# Swap by swap: a nanobody against a DUF2513 protein

The starting design is a 115-residue nanobody that sits against a mostly helical surface of its target, a DUF2513 domain-containing protein from Alphaproteobacteria.

Target sequence: MKNDVELTKTILRKIRDRADTSPKELQIEGFDPELVARHVERLHDDGLIVGTRFRTYDSPADRVLVRDLTTDGHLFLNAIETGDVWARIKAALSPSEIGSISLRELGDIARELASKAIKKKMGLD

Starting design: EVQLVESGGGLVQAGESLRLSCAASGSDLSGALWGWYRQPPGKQREGVAAILGDGLIEYAESVKGRFAISKANAKNTVYLQMNSLRPEDTAVYYCKVWHRERDYWGQGTQVTVSS

A model of the two together, with the target as the first chain:
Amino acid sequence: MKNDVELTKTILRKIRDRADTSPKELQIEGFDPELVARHVERLHDDGLIVGTRFRTYDSPADRVLVRDLTTDGHLFLNAIETGDVWARIKAALSPSEIGSISLRELGDIARELASKAIKKKMGLD
Amino acid sequence: EVQLVESGGGLVQAGESLRLSCAASGSDLSGALWGWYRQPPGKQREGVAAILGDGLIEYAESVKGRFAISKANAKNTVYLQMNSLRPEDTAVYYCKVWHRERDYWGQGTQVTVSS
């Protein structure tokens, strides 16, 4: 399954913006529910969200009742929201590389790029 | 609309500590980029420390290990703890926030470190 960083960002933002932590399945307007479920399962497996996994009979992916972001999830989202970090990741990695890198590895790259962007903006480099 | 007020400056001896505060009003700034800058006598304003959101902190090399930036979101306030102060840290210290494509500056607070 290809890693879609824009969908991942949308998912993480929606979880961050929730008013409560009630366990519920996430739906994203305009996206295939199966694609969203696959991304949510990967986010859960990579430790970016807090939730309860369950299996349905007719789905290739386990479903997750989402409660919240983990600390790593917040850090990842903050990093990819900084400046042009996503554009820099796309310039440095091919689509197949992006699809094969773990979300933890992408988070490490995003934090490094965000740090450089902050340093440049503040004149600290 | 956004107003920033620095406080905590003063005259201290080398080796002592000060804590600067920057209180903001006019908006919720919890996700904003906050920065401390300083302008030494006769020099250009330079960056000292920055904090973005809840997790990304950067320092100028000259202050790393001595200064610590932090914030209290409930008070809409950012702090600069300055330890092991040196005479070359003498400057007017300014708080800055970058929010919704605009920069907001405080008036500054004087820090003077005597040898």

Nothing here is measured in a lab: structures and outcomes alike are computed predictions. Numbering is sequential along each chain, not by an antibody scheme.

The starting interface is largely hydrophobic. Binder L33 in CDR1 and L52 and L56 in CDR2 gather around target I118, while binder Y37 and A50 meet target M122. Binder E58 hydrogen-bonds to target S115 and forms a salt bridge with target K119. In CDR3, binder W98 rests against target K121.

Each trial makes swaps in the best binder so far, called the reference. Swaps carry forward only when they improve on it.

## Trial 1: G31Y, G53D, R100S

How would you describe the impact of G31Y, G53D and R100S on binding?

Prediction: Positive, most likely. This becomes the reference.

Neither glycine holds a steady contact. Binder Y31 now lies against target T71 and H74 and makes a backbone hydrogen bond with N78. Binder D53 meets target L75 and pairs with positively charged R111. Binder position 100 has no stable partner before or after. The newly engaged surface probably explains the gain, though no swap is tested alone.

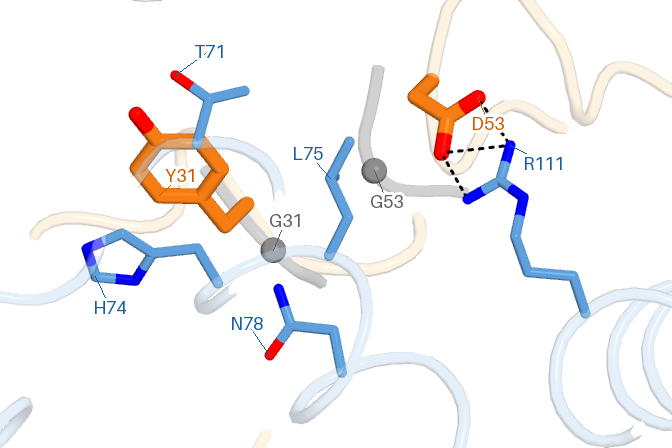
G31Y and G53D near target T71, H74, N78 and R111, with the old binder laid onto the new pose, old side chains gray, new ones orange and target residues blue. The close-ups each come from a single predicted structure, whose polar contacts are dashed; the discussion ignores those that don't recur across predictions.

## Trial 2: Y31G, D53G, G55A

Do Y31G, D53G and G55A make the binder stick better?

Prediction: No, they make binding worse.

The glycines remove the ring beside target H74 and the charge facing target R111, which binder G55 only grazes. The variant has no reliable modelled placement, so blaming those losses is an inference.

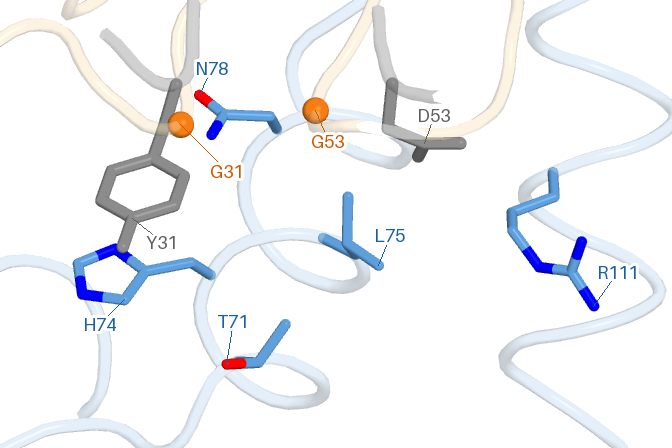
Y31G and D53G near target T71, H74, L75 and R111.

## Trial 3: Y31R, G55D

Can you tell whether Y31R with G55D improves or worsens binding?

Prediction: Worsens it.

A flexible, charged arginine may fit target T71 and H74 less well than a flat ring. Binder D55 could in principle attract target R111, but the pose is too uncertain to tell.

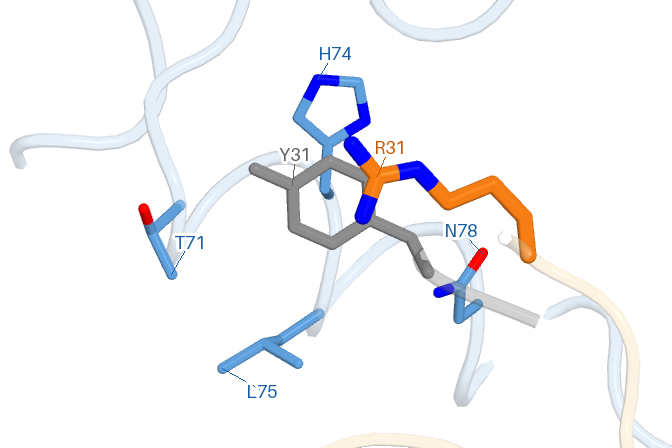
Y31R beside target T71, H74, L75 and N78.

## Trial 4: Y31F, L33K

Would the Y31F, L33K variant be preferred over the reference?

Prediction: No, the reference binds far better.

Binder F31 keeps the ring and loses only a hydroxyl. L33K puts a positive charge where leucine touches target I118 and K121, themselves hydrophobic and positive respectively. That makes it the likelier culprit, although no dependable pose confirms this.

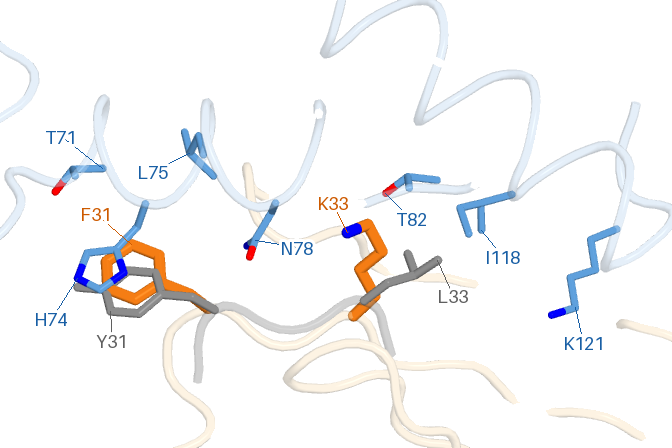
Y31F and L33K with target T71, H74, I118 and K121.

## Trial 5: L33I, L52E, E101H

What is the impact of L33I, L52E and E101H on binding?

Prediction: Strongly negative, most likely.

Binder L52 contacts target A79, a nonpolar neighbor that may suit glutamate poorly. L33I reshapes the side chain against target I118, while binder E101 only brushes target E81. With the variant's placement unclear, the causes stay tangled.

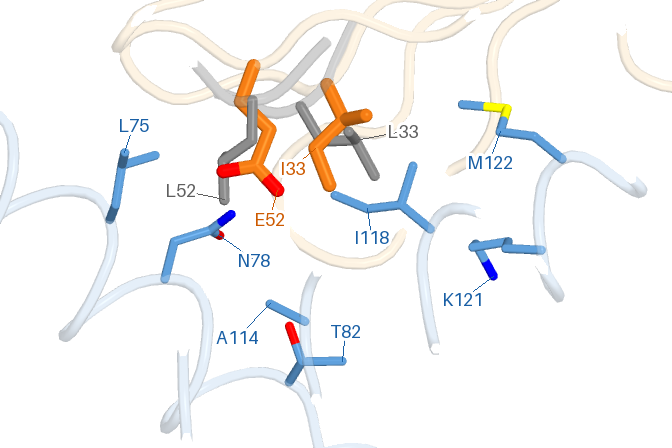
L52E and L33I among target L75, T82, I118 and K121.

## Trial 6: A50S, D53S

In your view, do A50S and D53S help the binder stick?

Prediction: No, they make binding much worse.

Binder S50 brings a hydroxyl to a hydrophobic contact with target M122, and binder S53 cannot form the salt bridge to target R111. Either could be costly; the modelling gives no trustworthy pose.

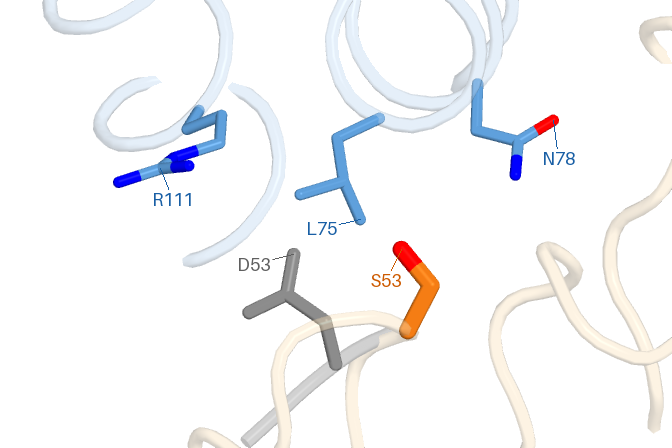
D53S near target L75, N78 and R111.

## Trial 7: A50R, L52K

Do A50R and L52K improve or worsen binding?

Prediction: They worsen it greatly.

Long, positive side chains replace nonpolar ones facing target M122 and A79. Crowding and repulsion from the target's lysine-rich helix are plausible, though the variant cannot be placed with confidence.

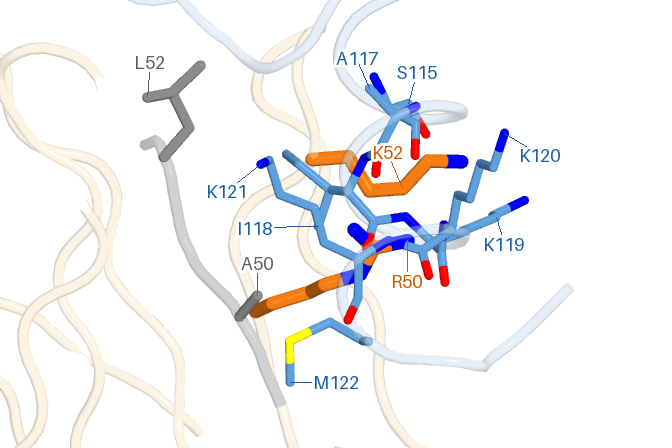
L52K and A50R, laid onto the reference pose, near target I118, K119, K121 and M122.

## Trial 8: D53N, W98F

Would D53N with W98F be preferred for engaging the target?

Prediction: No, the reference binds much better.

Binder N53 keeps aspartate's shape without the charge that pairs with target R111. Binder F98 offers target K121 and M122 a smaller ring. Both losses may matter, but the new contacts are uncertain.

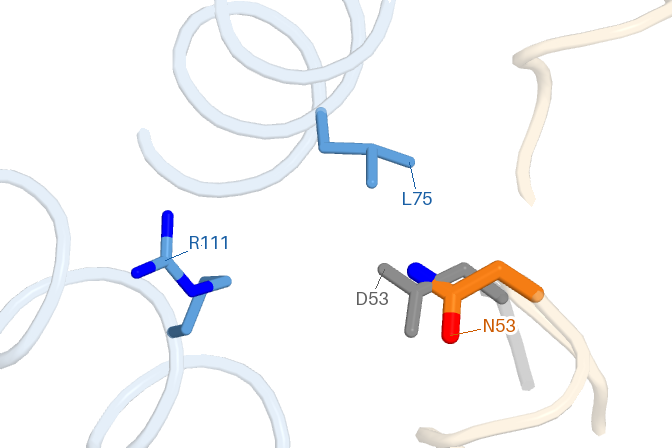
D53N beside target L75 and R111.

## Trial 9: Y31L, L56G, E58Q

How would you describe the effect of Y31L, L56G and E58Q?

Prediction: Strongly negative, most likely.

The binder gives up its ring at target H74, its leucine against target R111 and S115, and its negative charge near target K119. These losses may add up, and no convincing pose emerges.

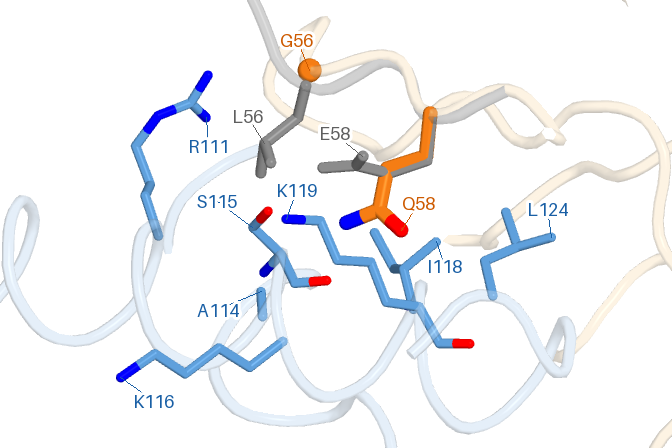
E58Q and L56G, laid onto the reference pose, near target R111, S115 and K119.

## Trial 10: L33Y, D54P

Do L33Y and D54P make the binder hold the target better?

Prediction: Yes, they improve binding greatly. This becomes the reference.

Where binder L33 touches target I118 and K121, Y33 spans target T82, A114 and I118. Binder P54 rests on target L75, whereas D54 has no steady partner. The broader aromatic side chain and nonpolar proline plausibly fit these helices better, though their contributions cannot be separated.

The pose also shifts. Binder L52 moves onto target S115 and I118, and binder L56 leaves target R111. In this arrangement, CDR3 residues S100 and E101 make polar contacts with the target.

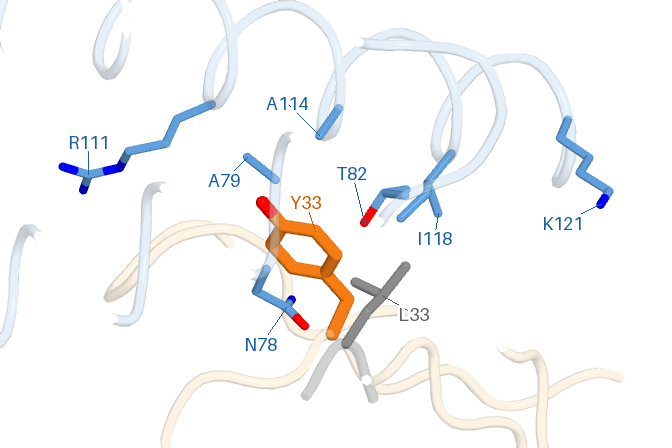
L33Y among target T82, A114, I118 and K121.

## Trial 11: L52S, E101S

Can you tell whether L52S with E101S helps or hurts binding?

Prediction: Hurts it.

Binder S52 trades leucine's packing against target S115, I118 and K119 for a hydrogen bond to S115. Binder S101 trades salt bridges with target K9 and R13 for a hydrogen bond to R13. Binder D53 also loses target R111. The serines apparently cannot replace the lost bulk and charge.

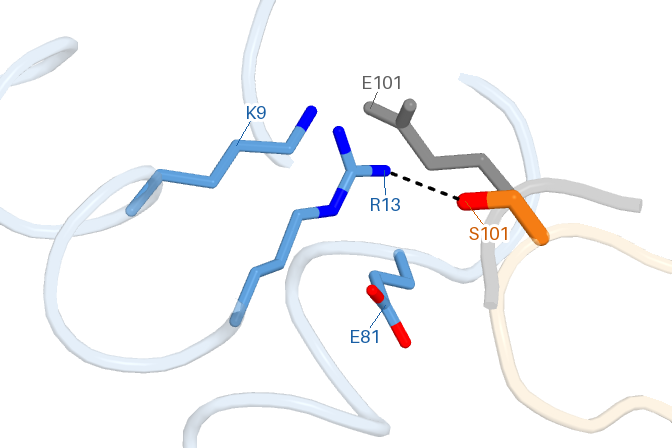
E101S near target K9, R13 and E81.

## Trial 12: A32N, Y33R, Y59W

Would the A32N, Y33R, Y59W variant be preferred over the reference?

Prediction: No, the reference binds far better.

Binder positions 32 and 59 only skim the target, before and after. Binder R33 keeps target I118 but loses T82 and A114, and brings its positive charge close to target R111, making it the main suspect. Binder S100 also loses its hydrogen bonds.

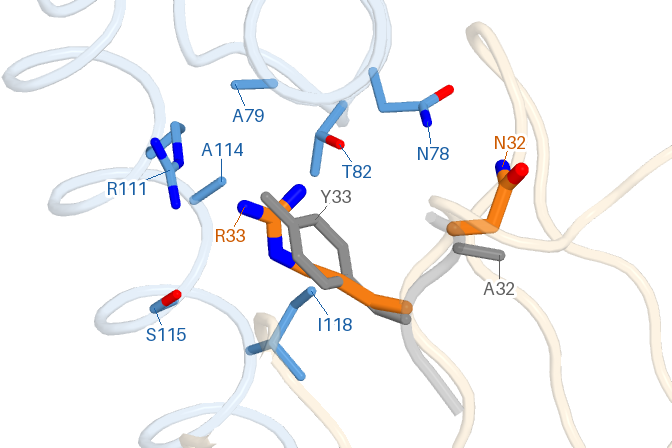
Y33R and A32N with target N78, T82, R111 and I118.

## Trial 13: A32P, L56G

What impact do A32P and L56G have on binding?

Prediction: Strongly negative, most likely.

Binder A32 and L56 merely graze target N78 and S115, and the variant's pose is unreliable, so contacts do not explain this. Proline restricts a backbone and glycine loosens it, which might disturb the loops.

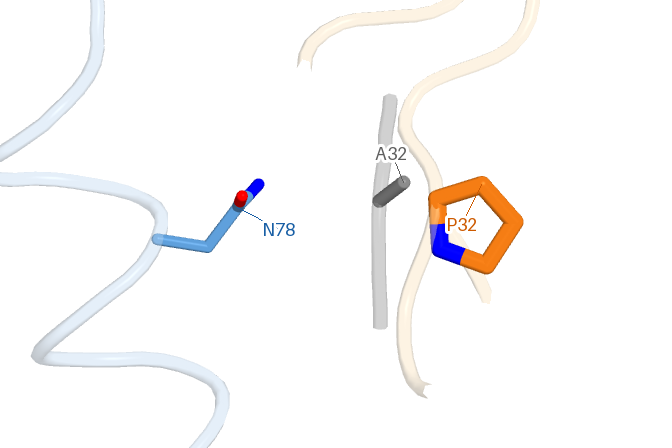
A32P, laid onto the reference pose, beside target N78.

## Trial 14: L52I, D53N

Do L52I and D53N make the binder stick better?

Prediction: No, they make binding worse.

Binder I52 keeps leucine's contacts with target S115, I118 and K119. Binder N53 loses the salt bridge and now hardly reaches target R111. The missing charge is the likelier cause.

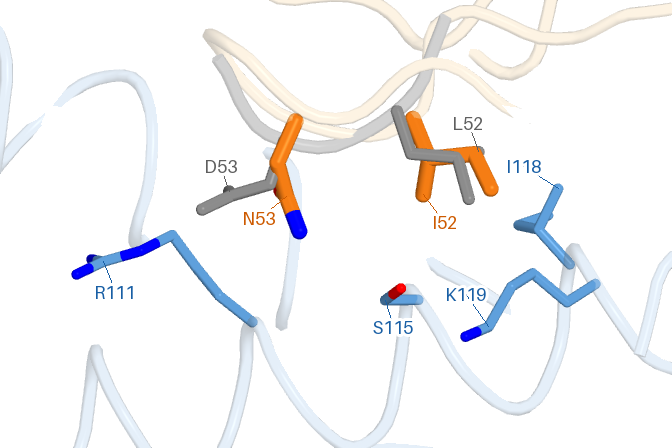
L52I and D53N with target R111, S115, I118 and K119.

## Trial 15: Y33L, D53G, S100R

Do Y33L, D53G and S100R improve or worsen binding?

Prediction: They worsen it greatly.

These reversions remove the ring against target T82 and A114, the charge paired with target R111, and the serine bonded to target R16. Binder R100 might also repel that arginine, but the variant's placement is uncertain.

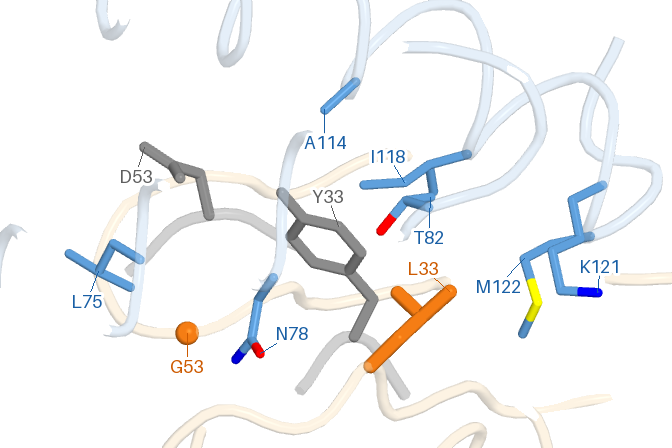
Y33L and D53G near target L75, T82, A114 and I118.

## Trial 16: Y33L, D53N, S100R

Would Y33L, D53N and S100R give the preferred binder?

Prediction: No, the reference binds much better.

The pose shifts. Binder L33 returns to target I118 and K121, binder N53 meets target L75 instead of R111, and binder R100 lacks serine's hydrogen bonds to target R16 and E81. With these companions, asparagine at binder position 53 fares poorly, just as glycine does.

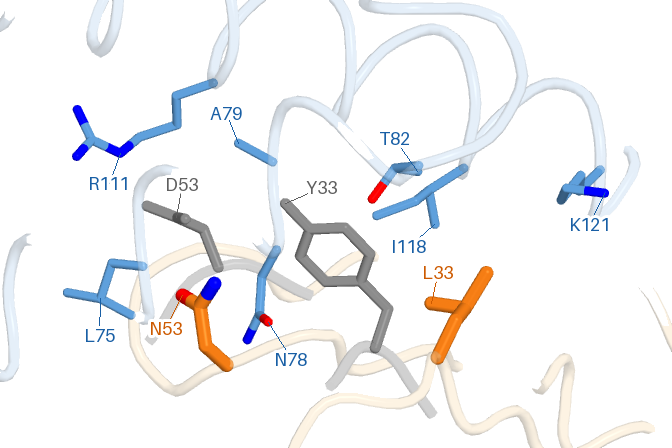
Y33L and D53N near target L75, T82, R111 and I118.

## Trial 17: K96Q, D103E

How would you describe the impact of K96Q and D103E?

Prediction: Negligible, most likely. The reference stays.

In CDR3, Q96 removes a positive charge near target K121, and E103 forms a salt bridge with that lysine, which aspartate only brushes. Both look favorable, so the contacts do not explain the flat result. Exposed charge pairs often contribute little.

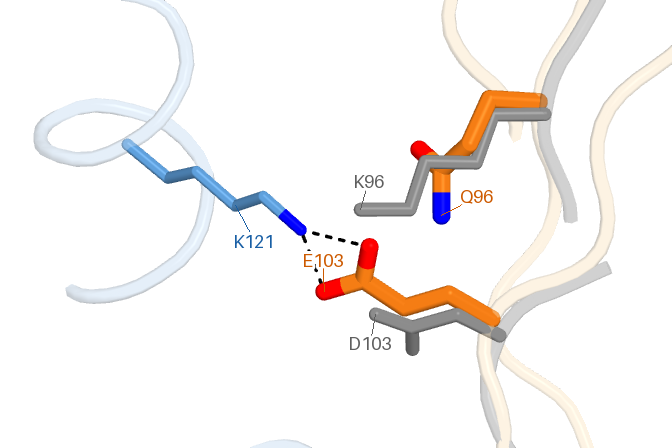
D103E and K96Q beside target K121.

## What this target wants from a binder

The best design comes from trial 10. It carries G31Y, L33Y, G53D, D54P and R100S, and is predicted to bind far better than the start, with moderate confidence in its modelled interface.

Final design: EVQLVESGGGLVQAGESLRLSCAASGSDLSYAYWGWYRQPPGKQREGVAAILDPGLIEYAESVKGRFAISKANAKNTVYLQMNSLRPEDTAVYYCKVWHSERDYWGQGTQVTVSS

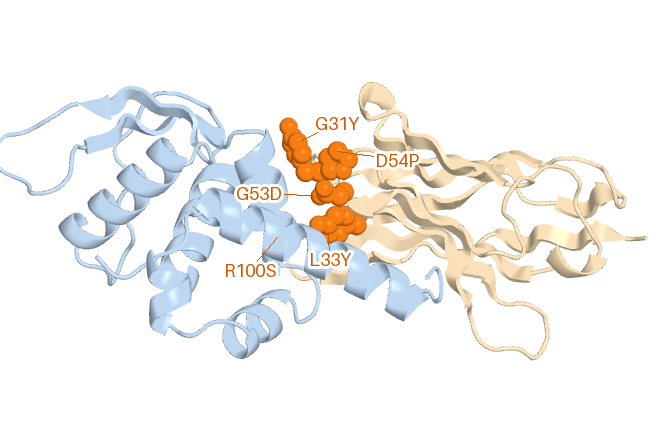
The final complex, with the target pale blue, the binder pale orange and side chains that differ from the start as orange spheres.

The predictions favor tyrosines in CDR1: Y31 against target T71, H74 and L75, and Y33 across target T82, A114 and I118. They also favor nonpolar neighbors, with binder A50 and W98 at target M122, binder L52 at target I118, and binder P54 at target L75.

Around this core, they favor acidic side chains facing the target's positive ones: binder D53 with target R111, binder E58 with target K119, and binder E101 with target K9 and R13. A small, polar binder S100 suits target R16.

They disfavor designs with positive charges at binder positions 31, 33, 50 or 52, polar residues at 50 or 52, no charge at 53, or glycine at 56. Every trial combines swaps, so these preferences for single positions remain inferences.